# Designing a minibinder for a HicB-like antitoxin domain

How can one small protein meet an exposed strand edge, greasy helical side chains and scattered acidic groups all at once? This site on a HicB-like antitoxin domain-containing protein presents all three to a 67-residue binder.

Target sequence: MQTKLLDYRVIIEPENYSNGDKVYNAYCPTLGVADYGDTIEEALSSLKDGIELAVESLAKEKLEIPSDDISNQIVTQTQINFPIAFA

Starting binder: RKERIARRVRRNRPSTRVDGVDYYIVGADPPDDGTAIVFLKPRPGSTAAVRHLIIPNAELERALAAR

Modelled complex:
Amino acid sequence: MQTKLLDYRVIIEPENYSNGDKVYNAYCPTLGVADYGDTIEEALSSLKDGIELAVESLAKEKLEIPSDDISNQIVTQTQINFPIAFA
Amino acid sequence: RKERIARRVRRNRPSTRVDGVDYYIVGADPPDDGTAIVFLKPRPGSTAAVRHLIIPNAELERALAAR
Repeated sequence: MQTKLLDYRVIIEPENYSNGDKVYNAYCPTLGVADYGDTIEEALSSLKDGIELAVESLAKEKLEIPSDDISNQIVTQTQINFPIAFA
Repeated sequence: RKERIARRVRRNRPSTRVDGVDYYIVGADPPDDGTAIVFLKPRPGSTAAVRHLIIPNAELERALAAR
């Protein structure tokens, strides 16, 4: 059996509920897939299942399967000061 | 467009019922032809397999708006 590795960037966002519960949301912007879990590991595992489902579904329908080119990317963040007076 | 759908799926945790089985929607890909492919996982404890559907964009929007 022959396989191909597809890379996807993932974003994790903690969410706190009013009853004190905390979950980790995970989403894949490239495929439009999201899931969650009680830990980061669970959220990633659940999201991976959804990514695999999405890729399989797109393949079965003969639709384009996008992926990320992580080998040629650096993902980072930046911060600015936003003057409240603009409001 | 796909980023916006992922945010709505994350925020709303939308679900649907198909053939008597409850699924939650983990994502969707709306191509330009007026339909979208949606990706479905059954609720925990269900014996149903994962599946996908092709539905009109209007139906997808209703499902994503439900709470």

Every structure and binding effect here is computed, and none is measured. Each candidate makes one or more swaps in the working design, the best binder so far, and is compared with it.

1. Could R4->E cost the binder some of its grip? No, the predicted grip tightens, and the swap is kept. Neither side chain at this helix 1 position holds a lasting target contact. Binder D29 newly rests against target L58, but the contacts offer no direct explanation for the gain.

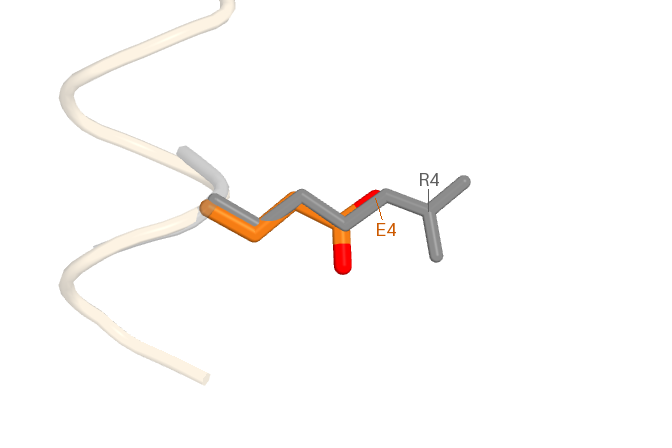
R4->E, with no target residue near enough to draw; close-ups show old side chains in gray, new ones in orange and target residues in blue. Throughout, dashed lines are the polar contacts of just the one model drawn; only those that persist from model to model count as bonds in the text.

2. Does binding drop with K2->L/E3->R/V50->P? No, predicted binding holds about steady, and the working design stays. In helix 1, leucine keeps the lysine's contact with target L31, while R3 only grazes target P29, where E3 sat snugly. The loop proline meets target L53 as valine did.

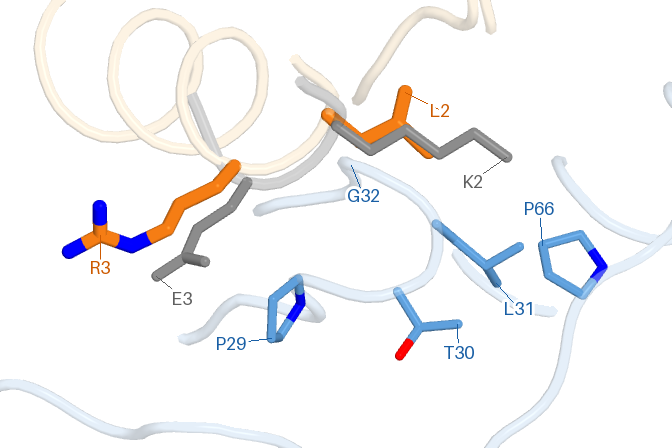
K2->L/E3->R beside target P29, T30, L31, G32 and P66.

3. Where does K2->R/A49->S land relative to the working design? About on par in the predictions, so it is set aside. Arginine reaches target T30 and P66 as well as L31, but binder D29 leaves target L58. Loop position 49 has no stable partner either way. A longer reach need not bring a gain.

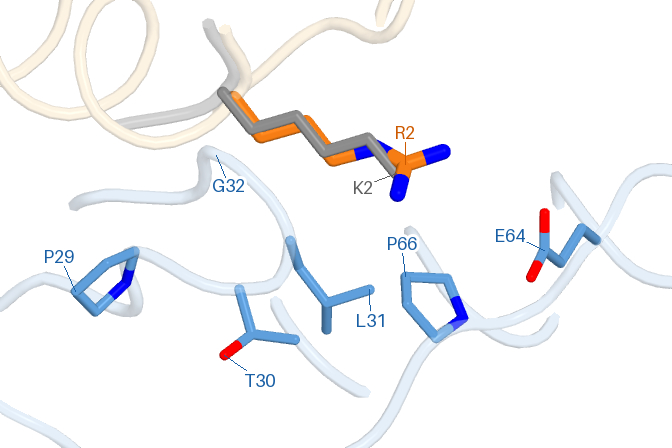
K2->R near target T30, L31 and P66.

4. Is complex formation favoured or disfavoured by V50->M? Neither, to judge by the prediction, so valine stays. Both loop residues lean on target L53, and the larger methionine finds no new partner. Elsewhere, binder D29 loses touch with target L58.

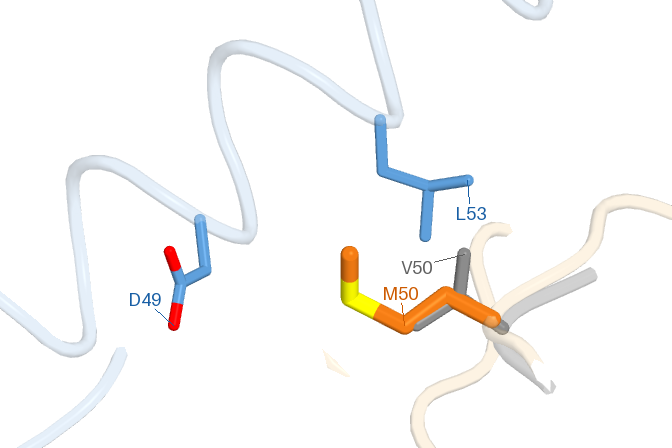
V50->M beside target D49 and L53.

5. Should K2->R/I37->F/H52->R be carried forward? No, it is predicted to undermine binding severely, and no reliable bound arrangement emerges. In the working design, I37 on strand 3 nestles against target S57, L58 and L63, while H52 on strand 4 hydrogen-bonds to target S57 and E61. Since K2->R is tolerated in candidate 3, the larger strand residues may be crowding the target helix, though neither can be blamed alone.

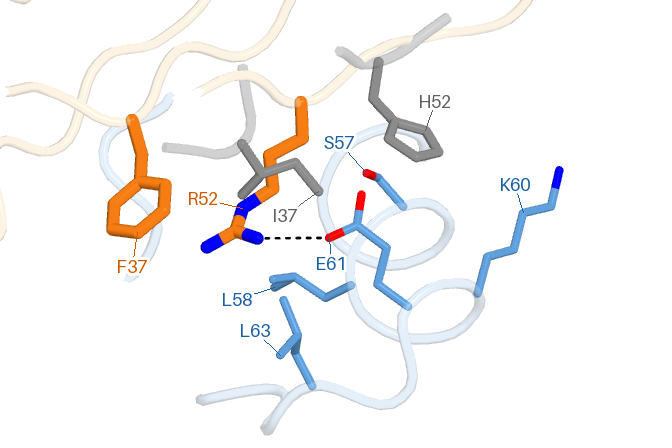
I37->F/H52->R with target S57, L58, K60, E61 and L63.

6. Could R13->Q/V26->A weaken the interaction? Yes, the modelled interaction weakens, and the pair is dropped. The binder's loop residue R13 forms a salt bridge with target E15 and hydrogen bonds with target Y17 and N25; glutamine merely brushes target Y17 and Y36. On strand 2, alanine preserves the backbone hydrogen bond to target A34 but gives up valine's packing against target V33. Either loss could matter.

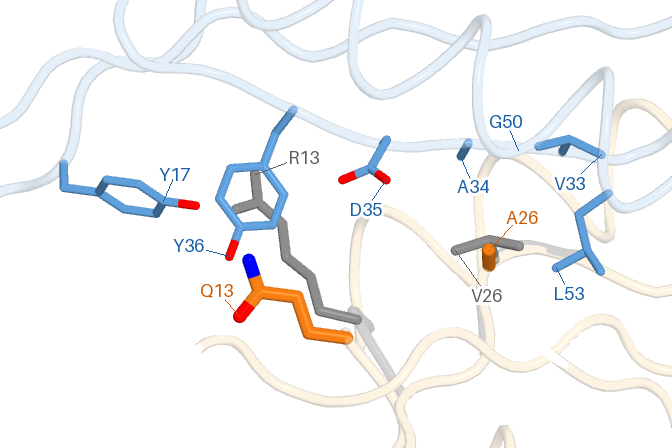
R13->Q/V26->A with target Y17, V33, A34 and Y36.

7. Could I37->Q loosen the binder's hold? Yes, the predicted hold loosens sharply, so isoleucine stays. The candidate cannot be placed on the target with confidence. A polar amide probably suits the leucines at target L58 and L63 poorly, since they cannot replace its hydrogen bonds to water.

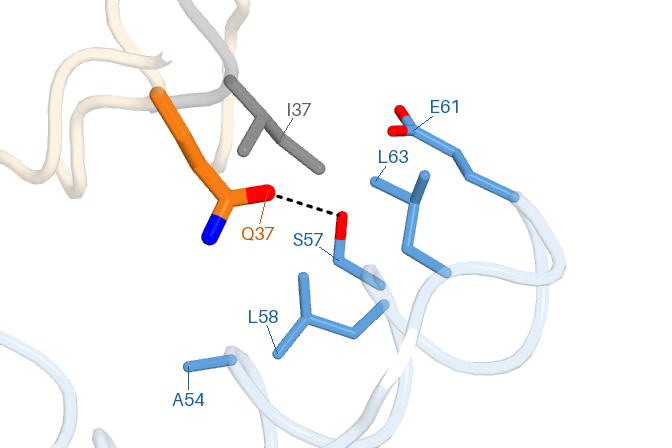
I37->Q among target A54, S57, L58, E61 and L63.

8. Consider G27->D: does binding drop? Yes, computed binding falls steeply, with no trustworthy complex, and glycine is retained. G27 hardly touches target G32 and V33, but it lies where binder strand 2 pairs with the target's strand. There may be no room there for a side chain, especially a charged one.

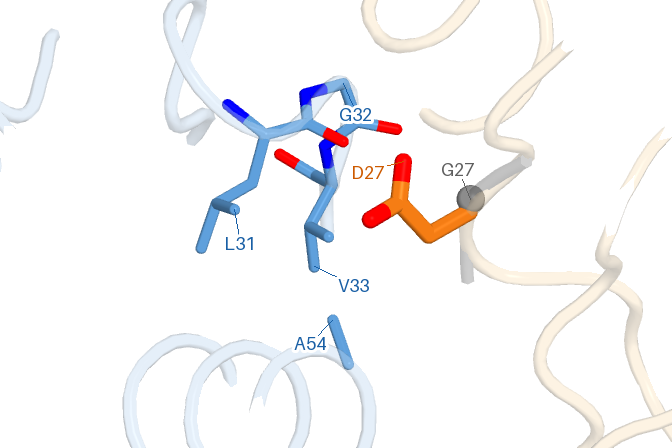
G27->D laid onto the earlier design's pose, near target L31, G32, V33 and A54.

9. Where does K41->L stand against the working design? Far below it in predicted binding, so it is discarded. From strand 3, lysine forms a salt bridge with target D35 and a hydrogen bond to the backbone of target S46. Leucine's side chain can do neither, which may be why no convincing complex appears.

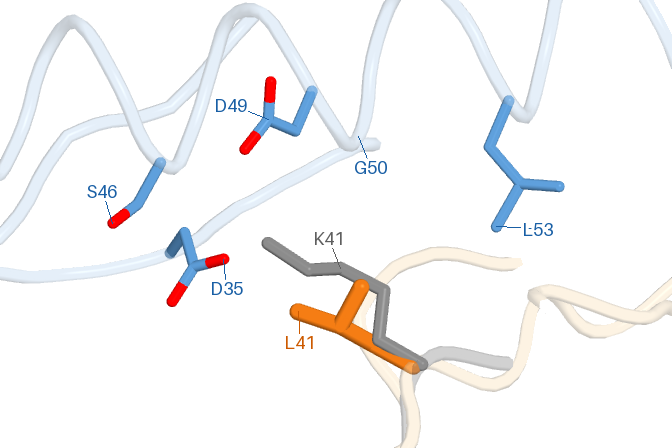
K41->L laid onto the earlier design's pose, near target D35, S46 and D49.

10. Does H52->L favour or disfavour complex formation? It strongly disfavours it in the prediction, leaving the binder's placement uncertain, so histidine stays. Histidine both lies along the target helix and hydrogen-bonds to target S57 and E61. Leucine offers only packing, which suggests that this spot needs polar atoms as well as a fitting shape.

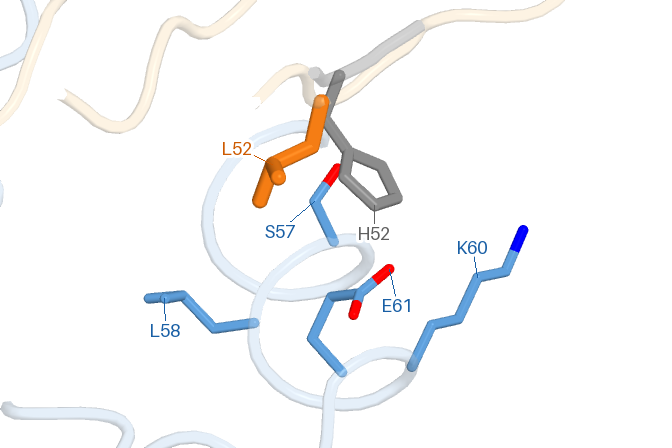
H52->L beside target S57, L58, K60 and E61.

11. Should Y24->R go into the next round? Yes, it is expected to boost binding and joins the working design. Tyrosine on strand 2 hydrogen-bonds to target D35, whereas arginine makes a salt bridge, plausibly a better match for that acid. Binder A28 also picks up a backbone hydrogen bond with target G32.

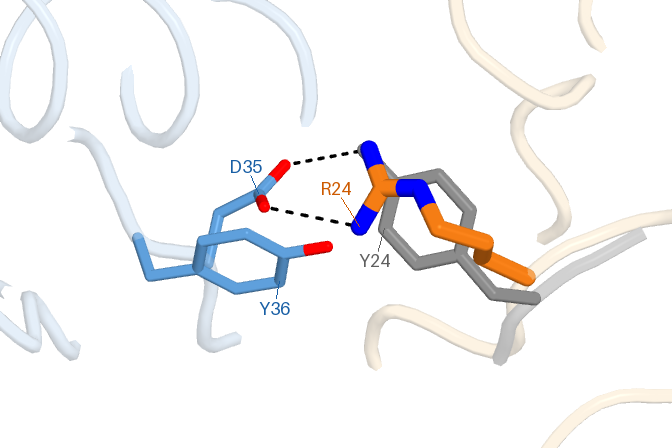
Y24->R next to target D35 and Y36.

12. Could R13->I/A28->Q weaken the interaction? Yes, it is predicted to weaken it greatly, and both swaps are rejected. No dependable pose remains. Isoleucine cannot reproduce R13's hydrogen bonds to target Y17 and N25, and glutamine might disturb the strand pairing at target G32. Their effects cannot be separated here.

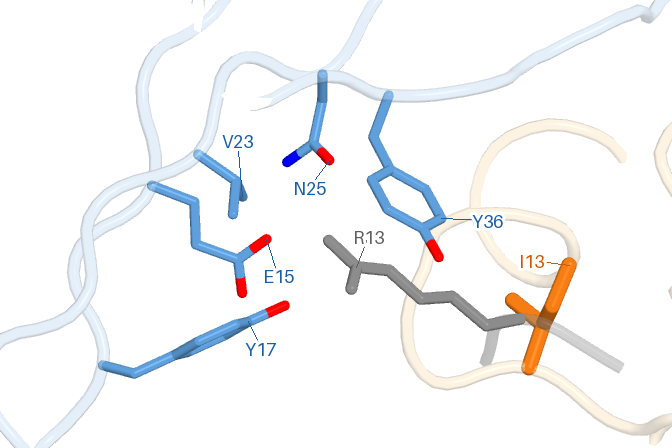
R13->I with target E15, Y17, N25 and Y36.

13. Could R10->A/D29->M cost the binder some grip? No, the modelled grip tightens, and both swaps are kept. In helix 1, alanine gives up a salt bridge with target E13. On strand 2, where aspartate only skims target L58, methionine settles against target L31, L58 and P66. Covering that greasy patch may outweigh the lost charge pair, although neither swap is tested alone and binder R7 also gains a hydrogen bond to target Y27.

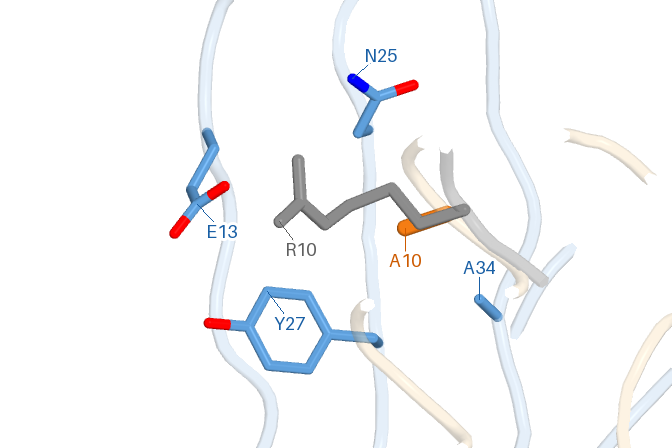
R10->A near target E13, N25, Y27 and A34.

14. Does binding fall with R51->F? Yes, predicted binding falls, so arginine stays. Both side chains on strand 4 scarcely reach target L53. Binder K41 loses its contact with target D49, but the local contacts do not explain the decline.

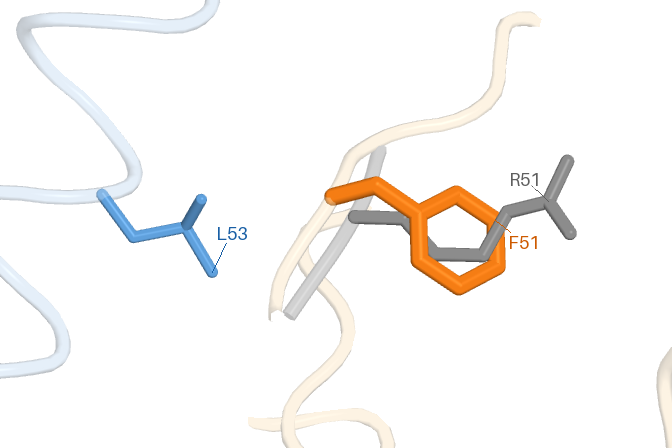
R51->F beside target L53.

15. Where does R24->V land relative to the working design? Below it in predicted binding, so it is not adopted. The salt bridge with target D35 disappears, and valine, short and nonpolar, finds no lasting contact to replace it.

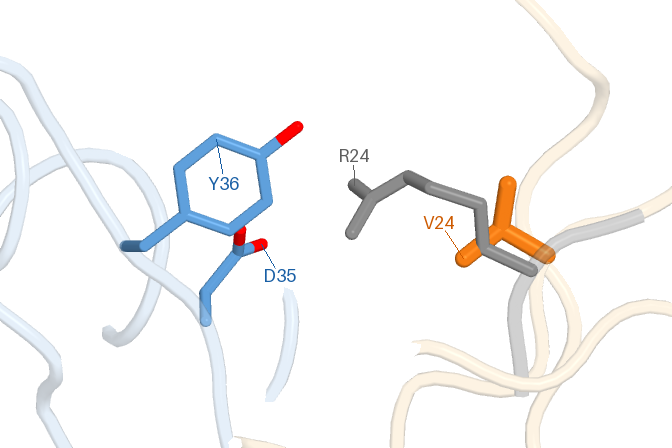
R24->V next to target D35 and Y36.

16. Is the complex favoured or disfavoured by A6->E/R13->L? Heavily disfavoured, as computed, so the pair is dropped. Binder A6 in helix 1 tucks against target Y27 and G32, and binder R13 engages target E15, Y17, N25 and Y36. Neither replacement keeps a steady contact. Binder E3 and R7 lose their partners too, suggesting that the helix pulls away.

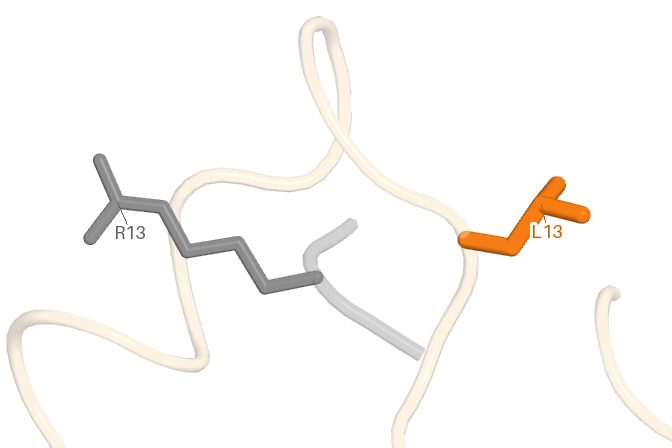
R13->L with the old binder laid onto the new pose, and no target residue near enough to draw.

17. Could R7->L/R13->K/I54->L weaken the interaction? Unlikely; it is predicted to strengthen it, and all three swaps are kept. L7 in helix 1 lies against target Y27 without arginine's hydrogen bond, and binder A10 now joins it. K13 retains the links to target E15, N25 and Y36, though not Y17. L54 on strand 4 meets target E61 as before. Nonpolar cover for target Y27 may help, but no single swap can take the credit.

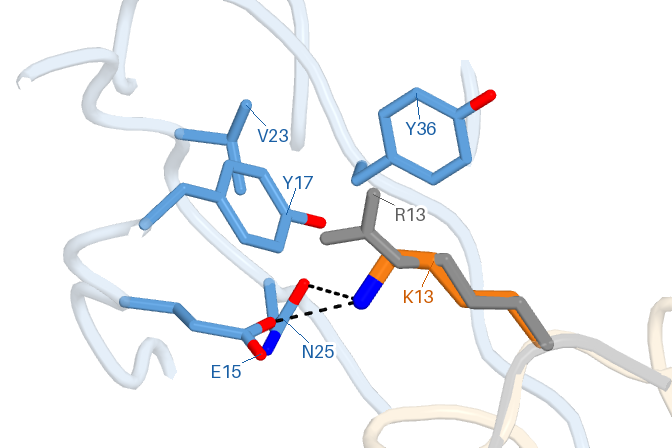
R13->K with target E15, Y17, N25 and Y36.

18. Could R24->I loosen the binder's grip? Yes, the predicted grip loosens greatly, and arginine stays. Like valine, isoleucine forfeits the salt bridge with target D35. Here binder K41 also loses its contacts with target S46 and D49, which may explain the larger drop.

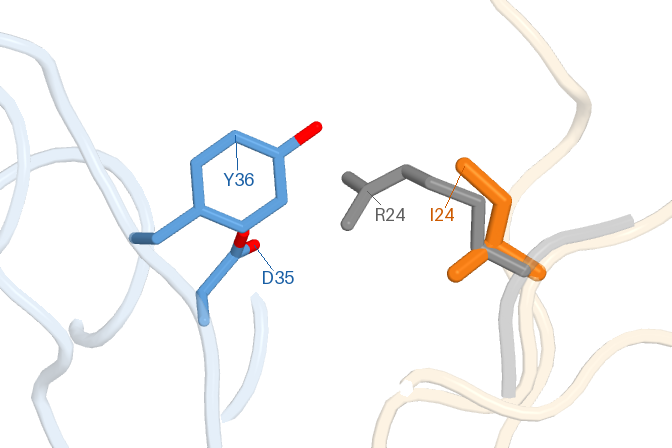
R24->I next to target D35 and Y36.

The best design overall is candidate 17, which carries R4->E/R7->L/R10->A/R13->K/Y24->R/D29->M/I54->L and ranks far above the start in predicted binding.

Final binder: RKEEIALRVARNKPSTRVDGVDYRIVGAMPPDDGTAIVFLKPRPGSTAAVRHLLIPNAELERALAAR

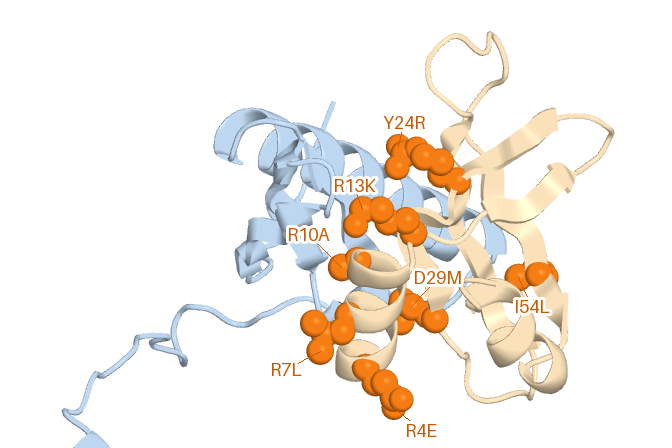
The final complex, with the target in pale blue, the binder in pale orange and side chains that differ from the start as orange spheres.

What, then, does this target want? The predictions favour positive side chains facing its acids: binder R24 and K41 at target D35, and lysine or arginine at binder position 13 for target E15, although that position is only ever changed alongside others. They favour a strand that pairs with target G32 and A34 through the backbones of binder A28 and V26, with glycine between them.

Along the target helix, the favoured design places hydrophobic M29, I37 and F39 beside a hydrogen-bonding H52. Its nonpolar A6, L7 and A10 cover target Y27, while its positions 2 and 50 appear tolerant. Binder E4 and R51 are preferred for reasons the contacts leave open.

The predictions argue against aliphatic replacements at binder positions 24, 41 and 52, a polar amide at 37 and an acid at 27. Less certainly, because those swaps come in groups, they also argue against uncharged residues at 13 and larger ones at 6 and 28.